# Substitutions in a minibinder against a Bartonella HTH cro/C1-type protein

The binder covers a mostly helical surface of an HTH cro/C1-type domain-containing protein from Bartonella. Alanines, a methionine and an isoleucine form a nonpolar patch there, flanked by basic side chains on one helix and glutamates on another.

Target sequence: MAKSEKKPKTELAKRLCEVRLALGFTQRKQFADHLTVPESTMYNYETGLREPPSSMLVIYKNICGIDVNWLLTGEGEMFSDMAKAKAAGFKAPIIPTGLMKKLGRIAYTTYRDANIKLPPENIAELAAELYGKLQELVQNINDTEEVELTLPLLKLHLKRQIEAESAHLETTQDTA

Starting binder, 66 residues: NYKGKDGFDFSKLSDDELFDLIFDAFEEVLRLAEETGYPFYYSKSFRRFVKMNVIDFFSRFARSQQ

Computed backbone of the complex, before any changes:
């Protein structure tokens, strides 16, 4: 959900915006042109002013490889067809080994510093969660400088999360 | 004080040893994720996939230490 745009009114509208951004279309007009849909129509869908018809949902599926069940309910995965998603502009980042080491170290040391011992699998799951949060915070996950400058922020956010909910950390992935 | 599911006391490992083991588990999980498709990297399904496969990795490690 982009802060510089009008906030979507519905969960469906939010997911429509997520699709456009995941495919690399920072401007709505570019995505509308890609789908051969008027920009004003796309604006109405992405803000929730109008609900898209089923024929529009089929366009998302056939052109972009979107899972319509996810689009409508939020459950499951965004893409059902990765070949179509990649053809539409989705670029899956290759997570370099070095980045996962840094995220794992952040997860491990932050809990250690708080005197909380977590099972190794929970530390690993937290590192994967930190990767997801990193993607939300950076404009380009492949920009090494931007990523490096963001890692201290991730650690601070995790520390604050621990301080707020330390009693639940062994099971936070199940309940939080 | 922490114990894995197979009763192995991971507090016997130094911080460096535990981190290296977590990293080894990550490399295996990333390899498996590539084999099954990329969307796992961005979702709650990816986090669950990581957790379950790291549990399996550490269970195998614990058995190898006995």
């Amino acid at each position: 959900m982009a802060k510089s745009e009008k906030k979507p009114k519905t969960e469906l509208a939010k997911r429509l915006c997520e699709v456009r951004l995941a495919l690399g279309f920072t401007q709505r007009k570019q995505f509308a042109d890609h789908l051969t849909v008027p920009e004003s129509t796309m604006y109405n869908y992405e803000t929730g002013l109008r609900e898209p018809p089923s024929s529009m949902l089929v366009i998302y599926k056939n052109i972009c490889g979107i899972d319509v069940n996810w689009l409508l309910t939020g459950e499951g995965e965004m893409f059902s067809d990765m070949a179509k998603a990649k053809a539409a502009g989705f670029k899956a980042p290759i997570i370099p080994t070095g980045l996962m080491k840094k995220l794992g170290r952040i997860a491990y040391t932050t809990y250690r510093d708080a005197n909380i011992k977590l099972p190794p699998e929970n530390i690993a799951e937290l590192a994967a969660e930190l990767y997801g949060k990193l993607q939300e915070l950076v404009q380009n996950i492949n920009d090494t400088e931007e990523v490096e400058l963001t890692l201290p922020l991730l650690k601070l956010h995790l520390k604050r999360q621990i301080e707020a909910e330390s009693a639940h950390l062994e099971t936070t992935q199940d309940t939080a | 004080n922490y114990k894995g599911k197979d009763g192995f006391d991971f507090s016997k490992l130094s911080d460096d040893e535990l981190f290296d083991l977590i990293f080894d588990a990550f490399e295996e999980v990333l390899r498996l994720a590539e084999e099954t498709g990329y969307p796992f990297y961005y979702s709650k399904s990816f986090r669950r996939f990581v957790k379950m496969n790291v549990i399996d990795f550490f269970s195998r490690f614990a058995r190898s230490q006995q």

All structures and binding effects described here are computed, not measured. Substitutions are always in the binder, and each mutant is compared with the working design, the best so far.

## 1. Phe46→Asn and Arg47→Thr

In the binder's second helix, Phe46 rests on target Ala128, and Arg47 forms a salt bridge with target Glu129. Predicted binding is weaker. The mutant has no reliable placement on the target. Losing the aromatic ring is a plausible cause, though the two changes cannot be separated.

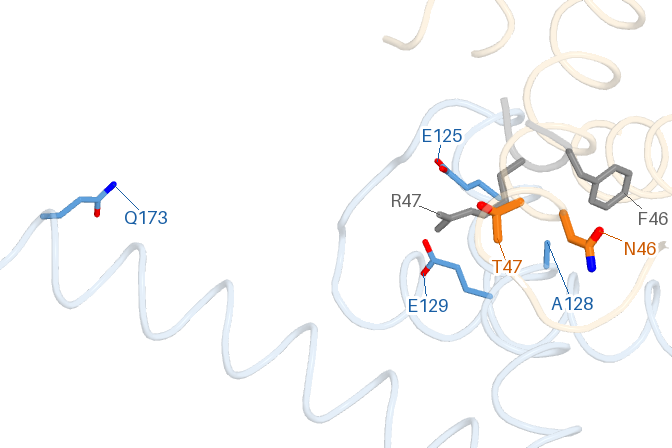
Phe46→Asn and Arg47→Thr near target Glu125, Ala128 and Glu129, with old side chains gray, new ones orange and target residues blue. The close-ups each come from a single predicted structure, whose polar contacts are dashed; the description keeps to bonds found in a majority of the models.

## 2. Phe23→Glu and Phe40→Leu

Phe23, in the first helix, lies against target Thr97 and Lys101, while loop residue Phe40 has no lasting contact. Predicted affinity is essentially unchanged, and the starting design stays. The binder shifts, with Glu23 hydrogen-bonding to the backbone of target Gly98, Met100 and Lys101, and Leu40 meeting target Pro93. Packing lost along the binder's second helix may offset these gains.

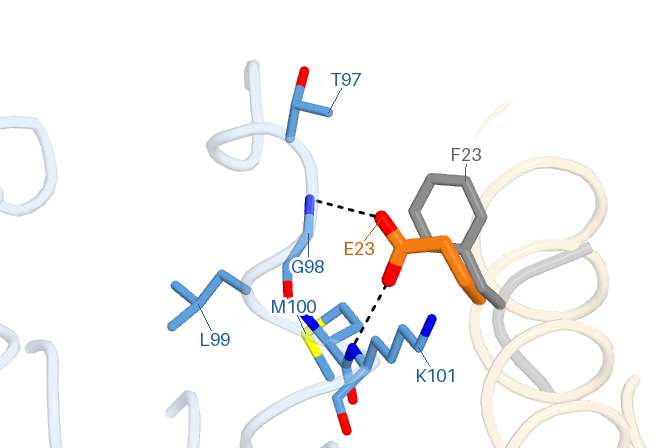
Phe23→Glu beside target Thr97 through Lys101, with the old binder laid onto the new pose.

## 3. Tyr38→Ala and Arg47→Glu

Loop residue Tyr38 grazes target Pro93, and Arg47 pairs with target Glu129. The mutant comes out level in the prediction and is not kept. Ala38 makes no stable contact, while Glu47 sits against target Ala128 and the like-charged Glu129. The salt bridge seems dispensable, perhaps because water screens the charges.

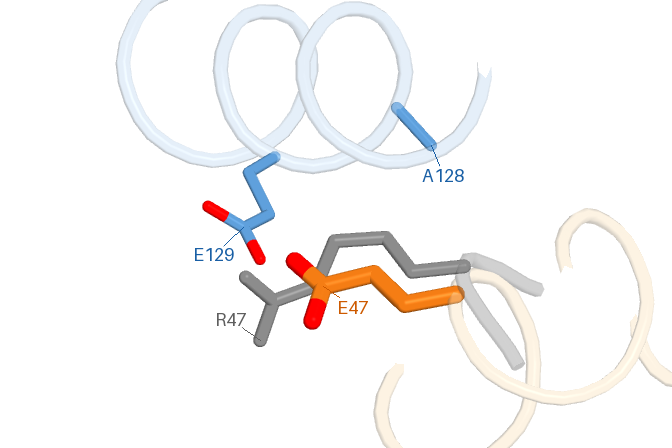
Arg47→Glu beside target Ala128 and Glu129, with the old binder laid onto the new pose.

## 4. Ala25→Phe and Arg47→Glu

Ala25, in the first helix, has no consistent partner, whereas Arg47 bridges to target Glu129. Predicted affinity is much higher, and this becomes the working design. Phe25 covers target Ala124 and the binder shifts, bringing its Leu18 to target Ile123 and its Asp20 into a salt bridge with target Lys101. Glu47 again lies near target Glu129. A ring filling the space over a small alanine is the likeliest explanation, although neither substitution is tested alone.

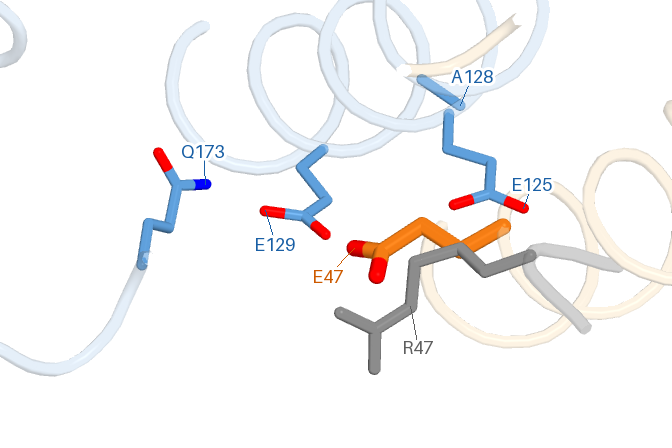
Arg47→Glu with target Glu125, Ala128 and Glu129.

## 5. Phe26→Ile and Glu27→Ser

From the first helix, Phe26 spans target Met100, Ala124 and Ala127, and Glu27 brushes target Thr97. The pair is expected to hurt binding badly. Ile26 retains only Met100, while Ser27 keeps the same faint contact. The shorter, branched isoleucine probably cannot reach across the nonpolar patch, though serine may also weaken the helix.

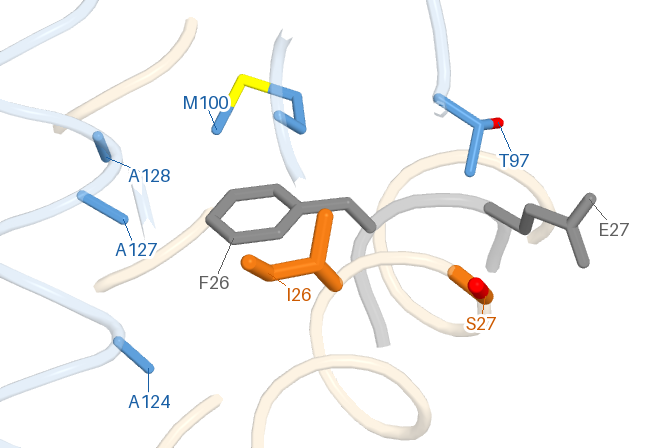
Phe26→Ile and Glu27→Ser with target Thr97, Met100, Ala124 and Ala127.

## 6. Phe19→Tyr and Phe58→Leu

Phe19, in the first helix, lies along target Lys101, Arg105 and Tyr108. Phe58, in the second, covers target Pro120, Glu121 and Ala124. Predicted binding hardly moves, so the working design stands. Tyr19 holds on to Arg105 and Tyr108, and Leu58 to Pro120 and Glu121, which apparently preserves enough packing.

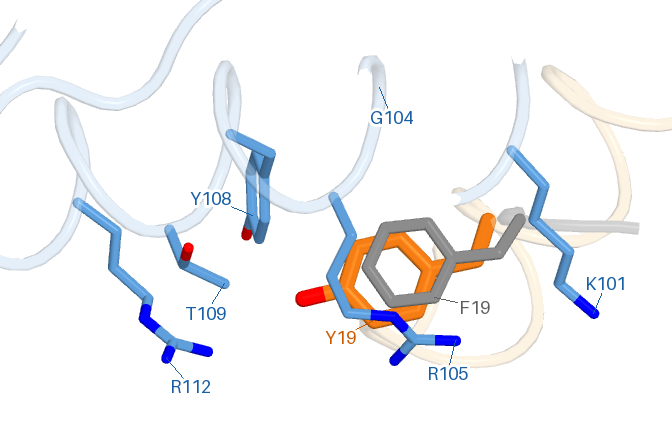
Phe19→Tyr with target Lys101, Arg105 and Tyr108.

## 7. Leu18→Phe and Phe58→Met

Leu18, in the first helix, fits against target Tyr108 and Ile123, and Phe58 meets target Pro120, Glu121 and Ala124. This mutant falls far behind in the prediction. Both new side chains reach only Pro120, and the binder moves, pulling its Ile22 and Phe25 off target Ile123 and Ala124. A ring may be too bulky at position 18, but Met58 could share the blame.

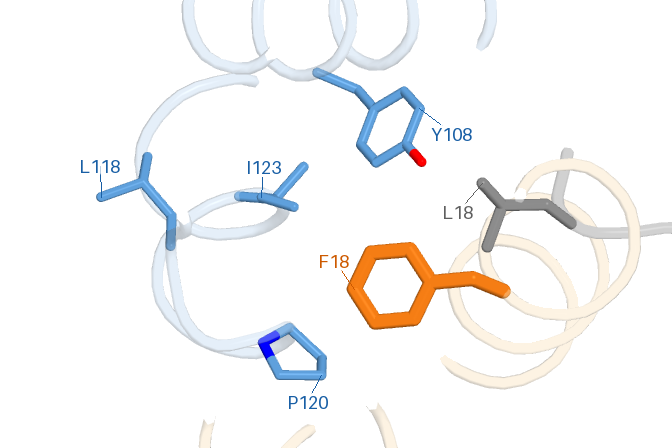
Leu18→Phe among target Tyr108, Leu118, Pro120 and Ile123.

## 8. Tyr2→Glu and Glu47→Met

Tyr2, in the N-terminal loop, leans on target Pro119, and Glu47 on target Ala128 and Glu129. Predicted affinity is lower. Met47 keeps the same neighbors without the charge repulsion, while Glu2 has no lasting contact. The loss of ring-on-proline packing may therefore be the cost.

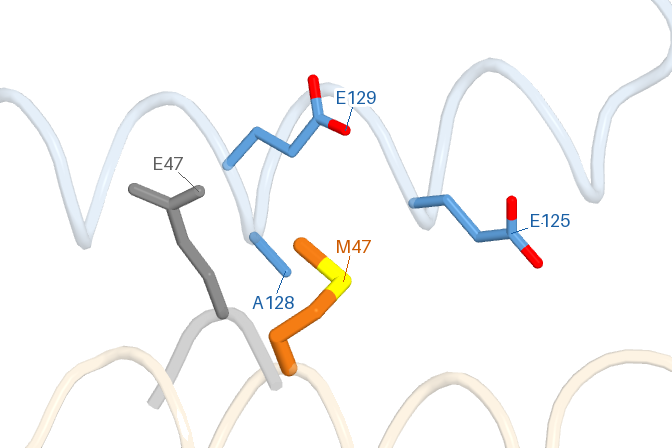
Glu47→Met with target Glu125, Ala128 and Glu129.

## 9. Pro39→Ile and Lys51→Thr

Loop residue Pro39 touches target Met82, and Lys51, in the second helix, lies against target Glu125. Binding is predicted to be much weaker. With no dependable bound arrangement, contacts cannot explain why. Proline may shape the loop, and a long, positive lysine may suit the acidic surface better than threonine.

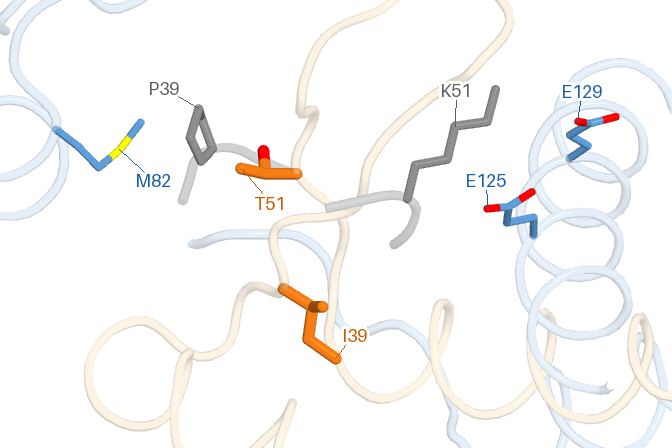
Pro39→Ile and Lys51→Thr laid onto the earlier pose, near target Met82, Glu125 and Glu129.

## 10. Phe46→Val and Lys51→Ile

Phe46 now nestles among target Ile95, Met100, Ala128 and Tyr131, while Lys51 contacts target Glu125. The prediction puts this mutant far behind, and its position on the target is uncertain. Valine is probably too small for that pocket, though removing the lysine may also matter.

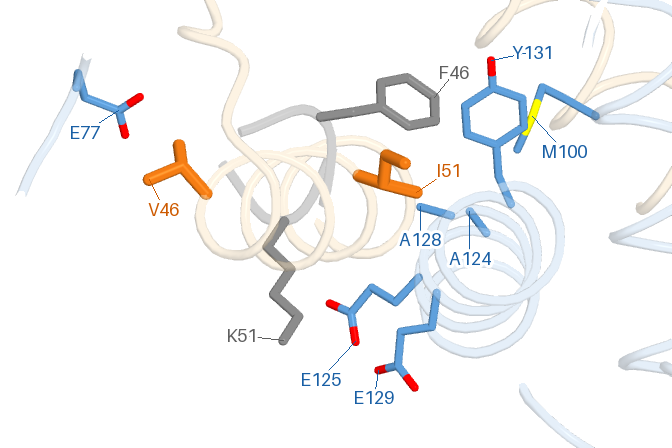
Phe46→Val and Lys51→Ile laid onto the earlier pose, near target Met100, Glu125, Ala128 and Tyr131.

## 11. Phe19→Gly and Glu34→Asp

Phe19 contacts target Lys101, Arg105 and Tyr108, while Glu34, farther along the first helix, has no regular partner. Predicted affinity stays about the same, and neither change is kept. Gly19 only skims the target, but salt bridges form from binder Asp34 to target Lys86 and from binder Asp16 to target Arg105. Either these compensate or the ring contributes little.

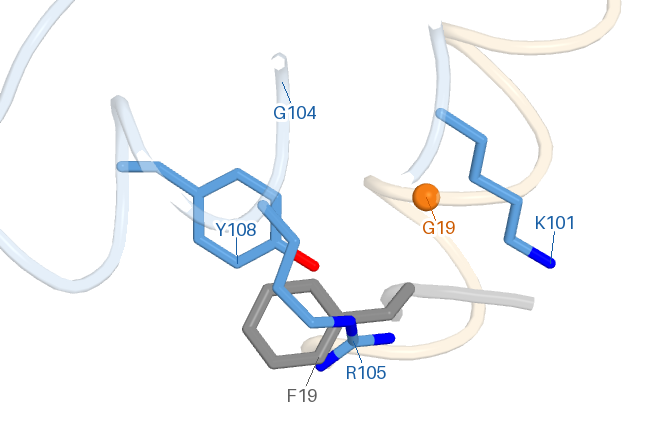
Phe19→Gly with target Lys101, Gly104, Arg105 and Tyr108.

## 12. Glu27→Gln and Phe46→Arg

Glu27 lightly touches target Thr97, and Phe46 occupies the pocket lined by target Ile95, Met100, Ala128 and Tyr131. Much weaker binding is predicted, and no trustworthy complex emerges. Burying a charge among nonpolar side chains is the probable difficulty, consistent with the other mutants that lose this ring.

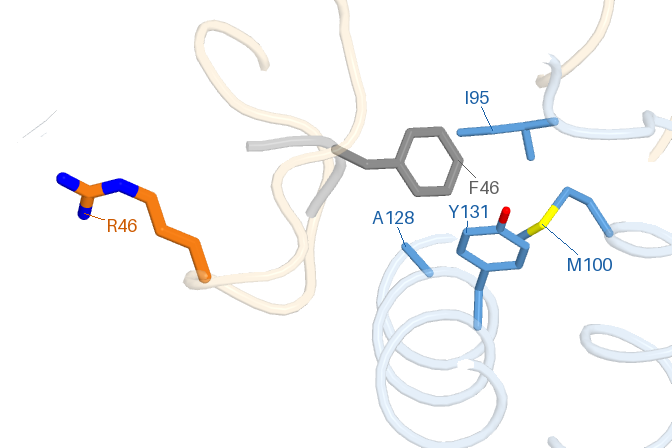
Phe46→Arg laid onto the earlier pose, among target Ile95, Met100, Ala128 and Tyr131.

## 13. Ser11→Asp and Tyr41→Leu

Both positions are in loops. Ser11 grazes target Lys117, while Tyr41 contacts target Met78, Phe79 and Phe90 and hydrogen-bonds to the Met78 backbone. The pair is expected neither to help nor to hurt, and is set aside. Asp11 gains a salt bridge with Lys117, and Leu41 keeps only Phe90, so gain and loss may cancel.

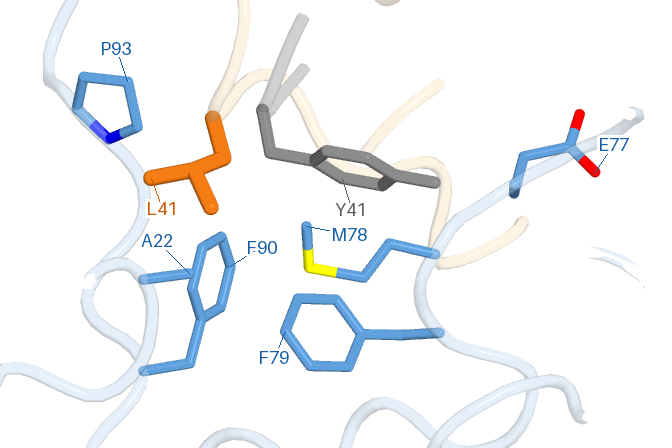
Tyr41→Leu with target Met78, Phe79 and Phe90.

## 14. Ile22→Ala and Ser43→Gln

Ile22, in the first helix, presses on target Pro120 and Ile123. Ser43, in the second, just reaches target Gly132 and Gln135. Predicted affinity is far lower. Ala22 loses contact, Gln43 hydrogen-bonds to the backbone of target Ala128, and the binder shifts, lifting its Tyr2 and Phe10 off target Pro119 and Pro120. A cavity at position 22, crowding at 43, or both could be responsible.

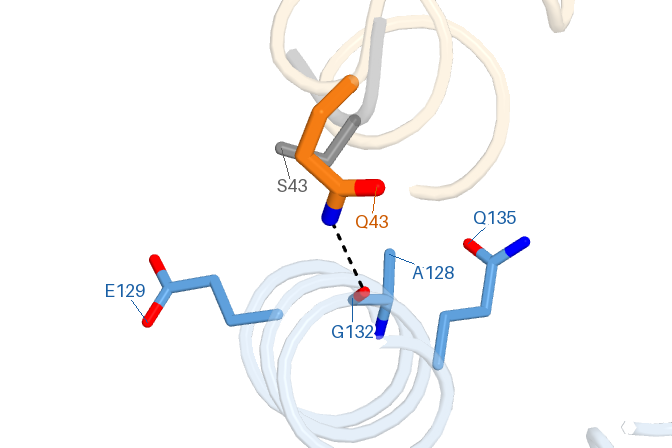
Ser43→Gln with target Ala128, Glu129, Gly132 and Gln135.

## 15. Phe23→Glu and Phe40→Leu

In the working design, Phe23 touches target Thr97, Gly98 and Lys101, and Phe40 rests on target Ile95. The mutant comes out ahead in the prediction and is carried forward. Glu23 lies against Thr97 and Lys101, while Leu40 brushes target Pro93 and Ile95. Glutamate may suit the nearby lysine, although no salt bridge appears. The same pair is neutral in mutant 2, so its benefit seems to depend on the substitutions from mutant 4.

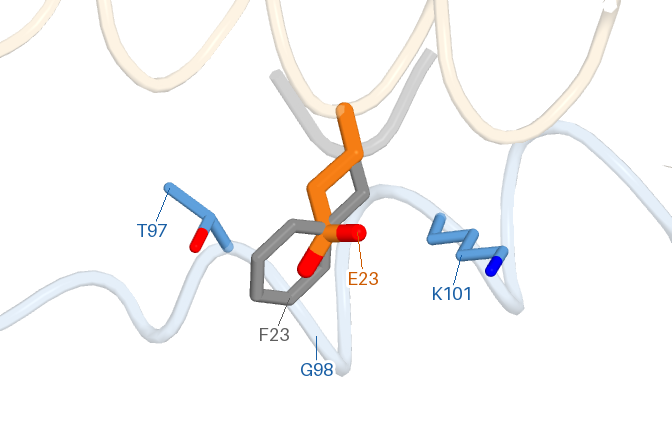
Phe23→Glu with target Thr97, Gly98 and Lys101.

## The final design and what the target wants

Mutant 15 is the best overall, with predicted binding far stronger than the starting design's. It carries Phe23→Glu, Ala25→Phe, Phe40→Leu and Arg47→Glu.

Final binder: NYKGKDGFDFSKLSDDELFDLIEDFFEEVLRLAEETGYPLYYSKSFERFVKMNVIDFFSRFARSQQ

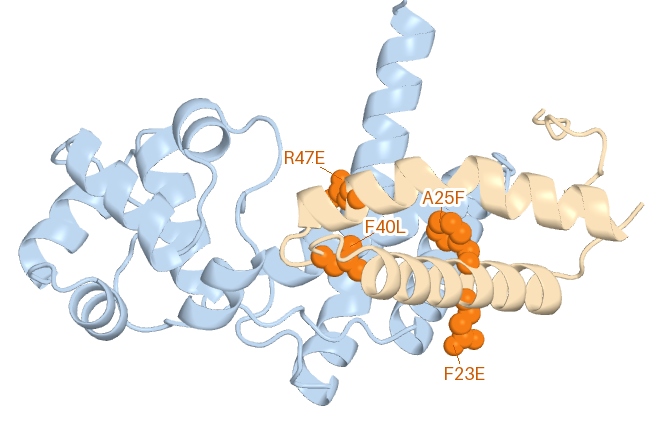
The final complex, with the target pale blue, the binder pale orange and side chains that differ from the start as orange spheres.

The predictions favor large nonpolar side chains over the target's alanine-rich patch: binder Phe25 on target Ala124, Phe26 across target Met100, Ala124 and Ala127, and Phe46 in the pocket beside target Tyr131. Aliphatic binder Leu18 and Ile22 suit target Ile123. Around this core, they favor keeping binder Tyr2, Pro39, a small Ser43, and Lys51 facing target Glu125.

The edges appear more tolerant. Binder position 19 accepts tyrosine or glycine, 41 and 58 accept leucine, 47 takes either charge, and 23 can be acidic beside target Lys101.

The predictions argue against shrinking binder positions 22, 26 or 46, putting a polar or charged group at 46, and enlarging 18. Because every mutant changes two residues, each of these single-position preferences remains an inference.